Edits to a nanobody directed at the ribonuclease P protein component

The target is the protein component of ribonuclease P, the enzyme that trims the 5′ end of precursor tRNA.

Target sequence: MRKEGLPRREILKRGKDFNHILMEGLWEKGDYFVIYYTWADDKKIGFAASRKINTKVKRNRAKRLMREVYRKNRDLLPEGHYVFMALPQILEADFEELIRSFESLSARIRKRKENGKNGS

Starting nanobody (VHH) sequence: QVQLVESGGGVVQAGGSLRLSCAASGSIINVHSMAWYRQAPGNVRRLVAAIIFITGYLNYEDSVRGRFTISRDNAENTVSLQMNSLKPEDTAIYYCNVKESHGERGTRTSSWGQGTQVTVSS

A model of the two together, with the target as the first chain:
């Protein structure tokens, strides 16, 4: 499976689709981040940070950490549009903890796809 | 059942300001978000601004960014919308919305206020 960097066409930019995912999408909460998502035939990924992370530098670091976790493990998520929302605890986790959290959340997303078979 | 009480609407000249308030009461278990939507005649109800409670994330529709500020009063499940630099195109019925979550994953349930009219004259 490919563990390449994030292609430009997979980037979900801020706007109507980003807002729709946050307000109406499905979601899975972990200890370090929340994954909001909708089913789609392609893969698009956006990143945001909780406003409880109180500086721009820390928010940018949190987004970078989530981007790296996704890049190394992207094949664990099914097709869909995703917004990763960092929680403050991400800044105190080691990277292996973040990987394990992503694996757990990804498994829950895959299980929901199998059980529900919902297009939202 | 959740009840939403909106206040603060009215008539104002272009360039003016209004502050909307919305208080949620009743049996509220797990709030995901509180938000303001608006609906102009003949149009669909559209998101204006929201707070996602677990993260504090603020979500604004592009046309109001920089002019409107949503804020939360922690004590009362109350949100306010400060609307500055109002334009005639901001004229609409403004609705308060609360979305309740069911656990740490999955679906949301929406409750709506009755709406408050905002009219911006040129």
């Amino acid at each position: 499976m490919r563990k390449e960097g994030l292609p430009r066409r997979e980037i979900l930019k801020r706007g109507k689709d980003f807002n729709h995912i946050l307000m109406e999408g499905l979601w899975e909460k972990g200890d370090y981040f929340v994954i909001y998502y909708t089913w789609a035939d392609d893969k698009k990924i956006g990143f945001a940070a909780s406003r409880k992370i109180n500086t721009k530098v820390k928010r940018n670091r949190a987004k970078r950490l989530m981007r790296e976790v996704y890049r190394k493990n992207r094949d664990l998520l099914p097709e869909g549009h995703y917004v990763f929302m960092a929680l403050p605890q991400i800044l105190e986790a080691d990277f292996e903890e973040l990987i394990r959290s992503f694996e757990s959340l990804s498994a829950r997303i895959r299980k929901r796809k199998e059980n529900g078979k919902n297009g939202s | 059942q959740v009840q939403l009480v909106e206040s603060g609407g009215g008539v104002v000249q272009a360039g003016g300001s209004l502050r909307l308030s919305c208080a949620a009461s009743g049996s509220i278990i797990n709030v995901h978000s509180m938000a303001w939507y608006r609906q102009a005649p003949g149009n669909v109800r559209r998101l204006v601004a929201a707070i996602i409670f677990i993260t504090g994330y603020l979500n604004y529709e592009d046309s109001v960014r920089g002019r409107f500020t949503i804020s939360r009063d922690n004590a009362e499940n109350t949100v306010s919308l400060q609307m500055n630099s109002l334009k005639p195109e901001d004229t609409a019925i403004y609705y308060c919305n609360v979305k309740e979550s069911h656990g740490e994953r999955g679906t949301r349930t929406s409750s709506w206020g009755q709406g408050t009219q905002v009219t911006v004259s040129s």

The site spans a target helix bearing N19, L22, M23 and E24, strands bearing W27, E28, K29, V34, Y36, A48 and M85, and the loop from S50 to K52. The basic target residues R14, R108 and R112 also lie in this area. Both chains are numbered sequentially, without an antibody numbering scheme. All structures and binding outcomes here are computed predictions, not measurements. Each trial is compared with the baseline, the best design so far, which is initially the starting nanobody.

In trial 1, swapping in E104Q/R105Q is predicted to leave binding about the same. Both positions are in CDR3. Binder E104 only grazes target W27, and Q104 finds no lasting contact. Binder R105 forms a salt bridge with target E28 but also lies near target R108 and R112, whereas Q105 just brushes R112. Losing an attraction together with some repulsion may roughly balance out. The baseline stays.

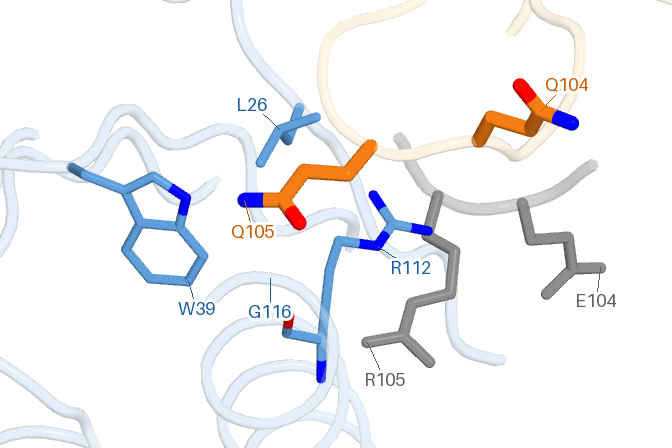
E104Q/R105Q near target L26, W39 and R112, with the old binder laid onto the new pose; old side chains are gray, new ones orange and target residues blue. Each close-up shows one of several predicted models, with close polar atoms joined by dashes; the text goes by what most predictions agree on, which may be fewer bonds.

In trial 2, I54V/Y57F in CDR2 is expected to improve binding greatly. Binder V54 keeps the backbone hydrogen bond to target K52 but loses the contact I54 had with K29. Binder F57 gives up the tyrosine's hydrogen bond to target R14 and rests against R14, L22, A48 and M85. This largely nonpolar patch plausibly suits a ring without a hydroxyl, though neither edit is tested alone. Binder H32 also gains a hydrogen bond to target Y36. Both edits enter the baseline.

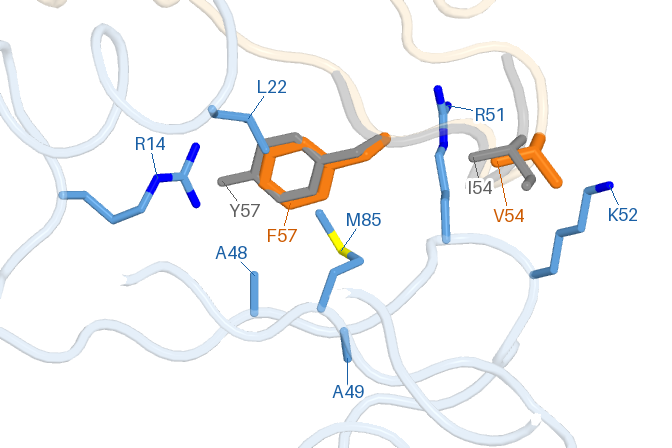
I54V/Y57F with target R14, L22, A48, K52 and M85.

In trial 3, upon S33K/G56N, the complex is predicted to form far less readily. In the baseline, binder S33 (CDR1) lightly touches target M23, and binder G56 (CDR2) lightly touches target R51. The variant cannot be placed reliably on the target, so its contacts offer no explanation. The larger side chains may lack room.

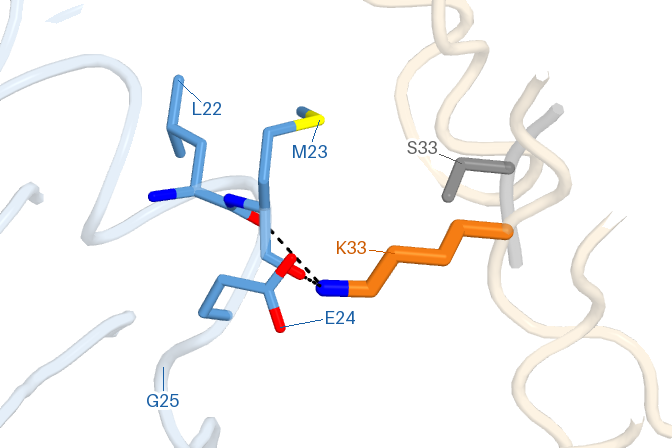
S33K with target L22, M23, E24 and G25.

Trial 4 evaluates T55D/E104G, which hurts modelled binding badly. Binder D55 keeps the backbone hydrogen bond to target S50 and adds a bond to Y36, but loses the backbone pairing with R51 and puts a charge against nonpolar M85. In this baseline, binder E104 holds target K29 through a salt bridge and a backbone hydrogen bond, both of which G104 loses. Either edit could be costly.

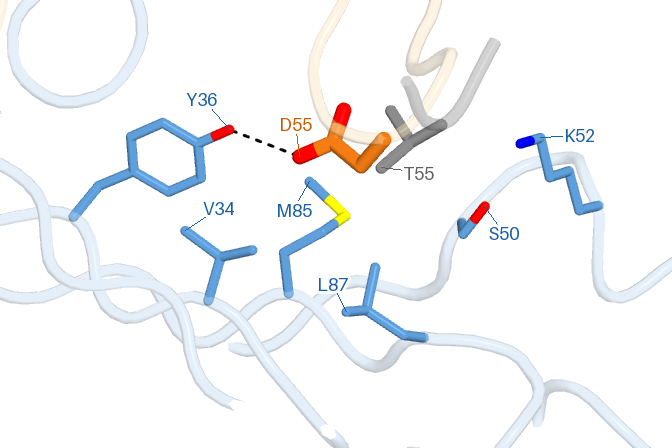
T55D with target V34, Y36, S50, M85 and L87.

In trial 5, the G56D/R108G variant is thought to be far less able to bind the target. Binder R108, in CDR3, hydrogen-bonds to the backbone of target L22 and G25 and lies against M23, W27 and Y36; glycine retains none of this. Binder D56 meets target K52, while the salt bridge from binder E104 to target K29 disappears. The trial does not separate the cost of losing the arginine from that of replacing G56.

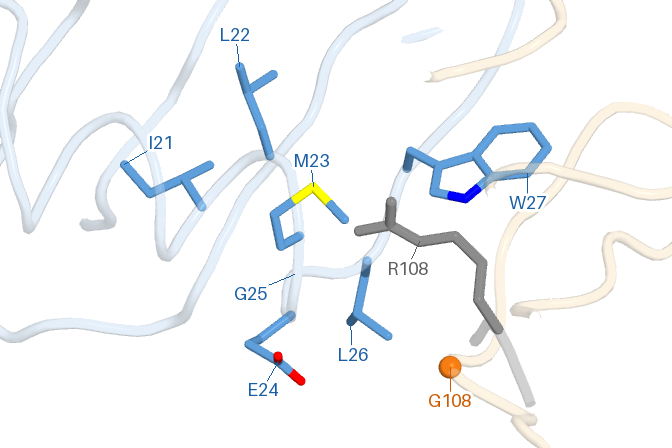
R108G with target L22, M23, G25 and W27.

In trial 6, the T55K/G103Y variant shows much poorer predicted binding. Binder T55 normally sits against the target's S50–R51 backbone, and binder G103 in CDR3 skims target W27. No dependable pose emerges for the variant. A long, positive side chain may be unwelcome beside the basic R51–K52 loop, but the bulky tyrosine could equally be responsible.

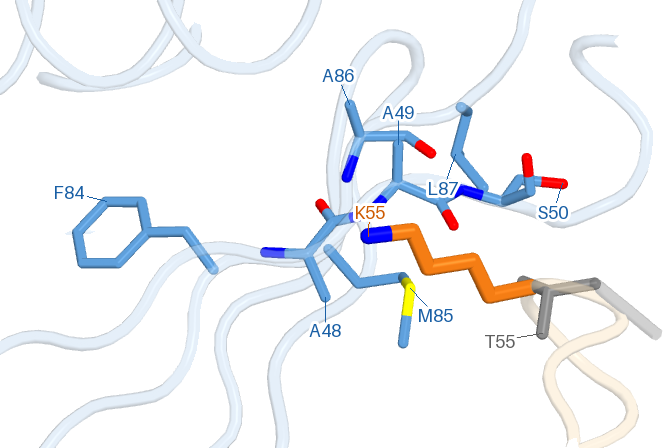
T55K, with the variant laid onto the earlier design's pose, near target A48, S50, M85 and L87.

In trial 7, swapping in S101F/R105E is predicted to make a much weaker binder. Binder F101, in CDR3, contacts target W27 as the serine did, but binder H32 loses its own contact with that ring. Binder E105 trades the salt bridge with target E28 for a backbone hydrogen bond to target R112. Since glutamine at 105 is tolerated in trial 1, an acid near E28 or crowding at W27 seems a likelier cause than the missing salt bridge alone.

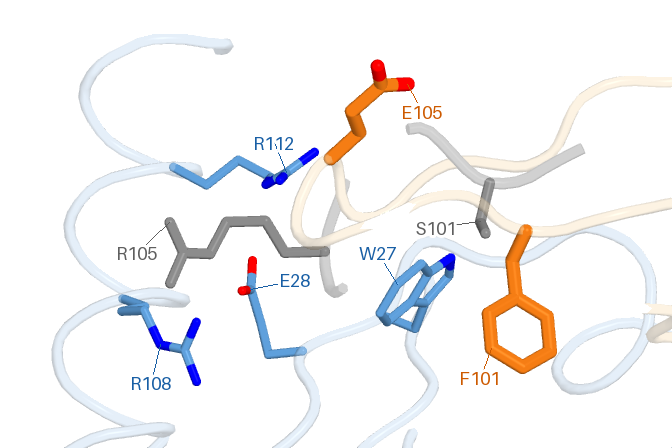
S101F/R105E with target W27, E28, R108 and R112.

In trial 8, F57L/K99V is expected to weaken binding greatly. The pose shifts, and binder L57 touches target F18 in place of the patch around L22, A48 and M85. In CDR3, V99 loses the lysine's salt bridge with target E24 and its contact with M23. Nonpolar character alone may be insufficient at 57, although the lost salt bridge confounds that reading.

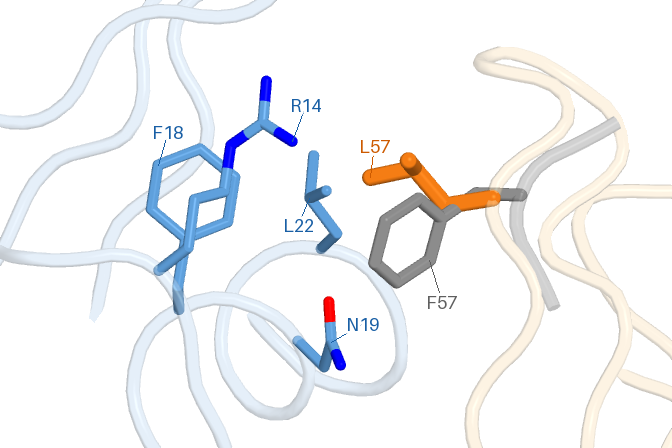
F57L, with the old binder laid onto the new pose, near target R14, F18, N19 and L22.

In trial 9, upon F53Y/E104M, the modelled complex forms far less readily. Binder F53 in CDR2 is only in glancing contact with target K52, and Y53 has no stable partner. Binder M104 loses the salt bridge and backbone bond to target K29, merely brushing W27. With trial 4, this suggests that the glutamate matters once it engages K29, which it does not do in the baseline of trial 1.

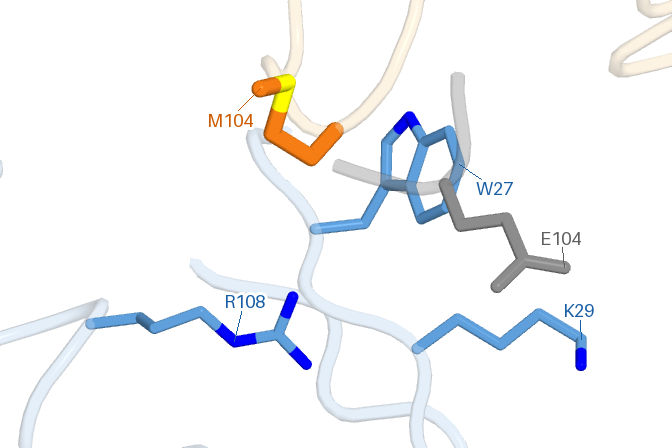
E104M with target W27, K29 and R108.

Trial 10 evaluates T55V/N59L in CDR2, which helps predicted binding. Valine resembles threonine in shape but lacks its hydroxyl. Binder V55 keeps the backbone hydrogen bond to target S50 and settles against V34, M85 and L87. Binder L59 gives up a hydrogen bond to target N19, stays against N19 and L22, and reaches M23. Binder V54 now meets target W27 and K29 in place of K52. Both edits put nonpolar groups on largely nonpolar surface, which probably explains their joint gain. Both are carried into the baseline.

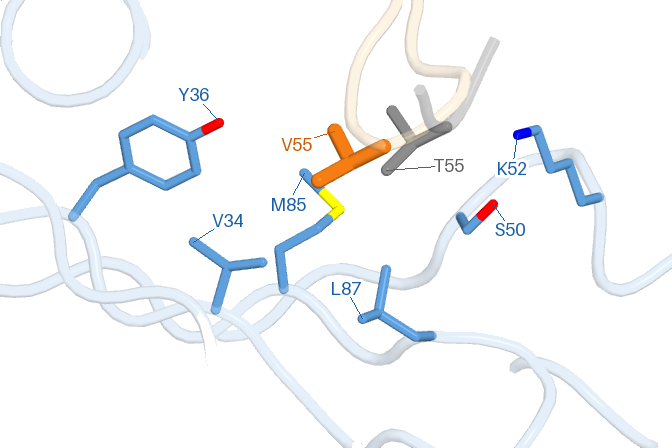
T55V with target V34, S50, M85 and L87.

In trial 11, the L58V/R108N variant is thought to be less able to bind the target. Position 58 in CDR2 is marginal to the interface with either side chain. Binder N108 hydrogen-bonds to target W27 but loses the arginine's contact with Y36 and its bonds to the L22 and G25 backbone. Its shorter reach may contribute to the decline, as may the loss of contact between binder V54 and target W27.

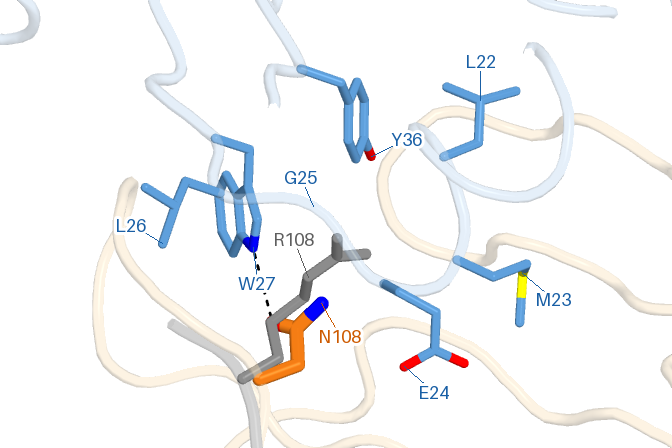
R108N with target L22, G25, W27 and Y36.

In trial 12, the A35N/F57T variant shows much poorer computed binding. Binder position 35, in CDR1, only grazes target M23 before and after. Binder F57 covers target R14, L22, A48, A49 and M85, whereas T57 holds no persistent contact. As in trial 8, removing the ring leaves this patch without its partner, which is the likeliest explanation.

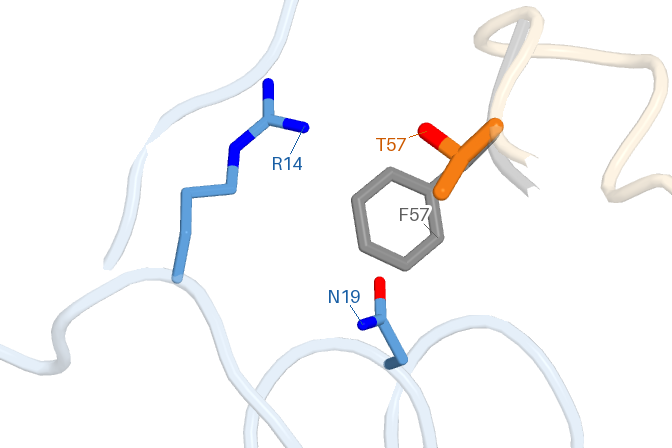
F57T, with the old binder laid onto the new pose, near target R14 and N19.

In trial 13, swapping in A35W/G106A is predicted to give a much weaker binder. Binder W35 makes fuller contact with target M23, but framework residues Y37 and L47 lose their contacts with target E24 and N19, respectively. In CDR3, A106 touches target W27 without the backbone hydrogen bond that glycine made to it. Added bulk at either position may disturb a close fit.

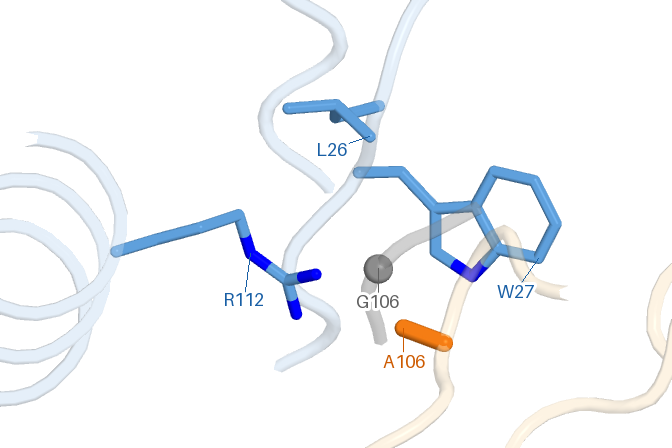
G106A with target L26, W27 and R112.

In trial 14, V54Q/G106F is expected to weaken binding. Binder Q54 exchanges contact with target W27 and K29 for a hydrogen bond to Y36, while binder H32 loses its hold on Y36. Binder F106 lies against target L26 and R112 but, like alanine, loses the backbone bond to W27. This suggests that glycine lets CDR3 pair with the target strand, though the polar residue at 54 may share the cost.

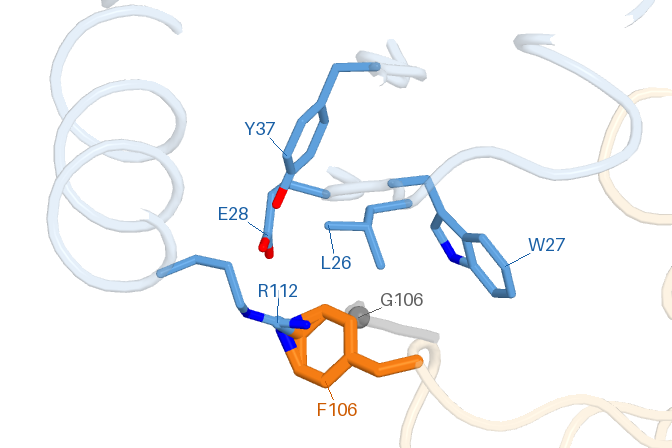
G106F with target L26, W27, E28 and R112.

In trial 15, upon V54M/R108G, the complex is predicted to form about as readily. Binder M54 keeps contact with target W27 and K29 and extends to V34 and Y36, while binder G108 loses all of the arginine's contacts. The methionine may compensate, since it covers W27 and Y36, which the arginine also touched. Binder R108 is therefore not indispensable in these predictions, and G56D may account for much of the decline in trial 5. The baseline stays.

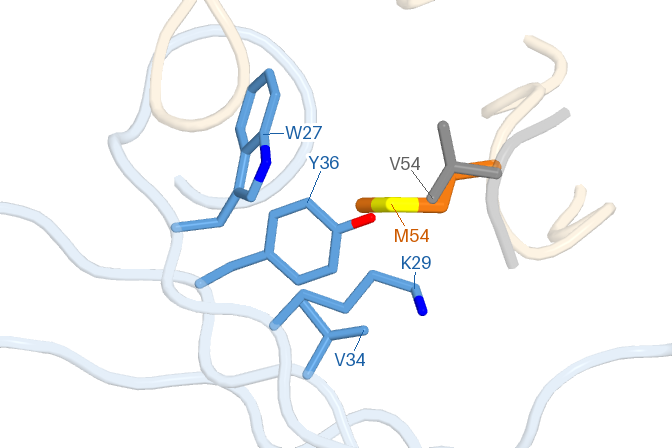
V54M with target W27, K29, V34 and Y36.

The best design overall is that of trial 10, which carries I54V/T55V/Y57F/N59L. It is predicted to bind far better than the starting nanobody, with a confidently modelled interface.

Final sequence: QVQLVESGGGVVQAGGSLRLSCAASGSIINVHSMAWYRQAPGNVRRLVAAIIFVVGFLLYEDSVRGRFTISRDNAENTVSLQMNSLKPEDTAIYYCNVKESHGERGTRTSSWGQGTQVTVSS

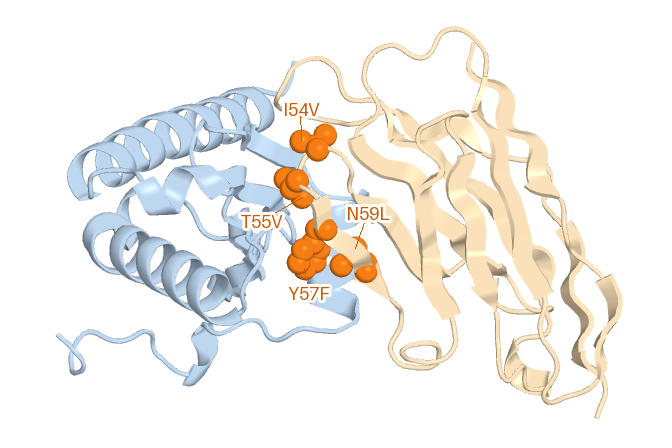
The final complex, with the target in pale blue, the binder in pale orange and side chains that differ from the start as orange spheres.

Because the edits come in pairs, preferences at single positions are inferences. The predictions favor a nonpolar CDR2: phenylalanine at binder position 57 over target L22, A48 and M85; valine at 55 against target V34, M85 and L87; leucine at 59 along target L22 and M23; and valine, or possibly methionine, at 54 beside target W27 and K29. Around this core they favor keeping binder K99 and E104, paired with target E24 and K29, and binder G106 for its backbone bond to target W27. Binder R108 appears useful unless other contacts make up for it, and position 105 tolerates glutamine in the starting design. The predictions disfavor variants with a charge at 55, a smaller nonaromatic residue at 57, an acid at 105, replacements for G56 or G106, or larger side chains at 33 and 35, near target M23.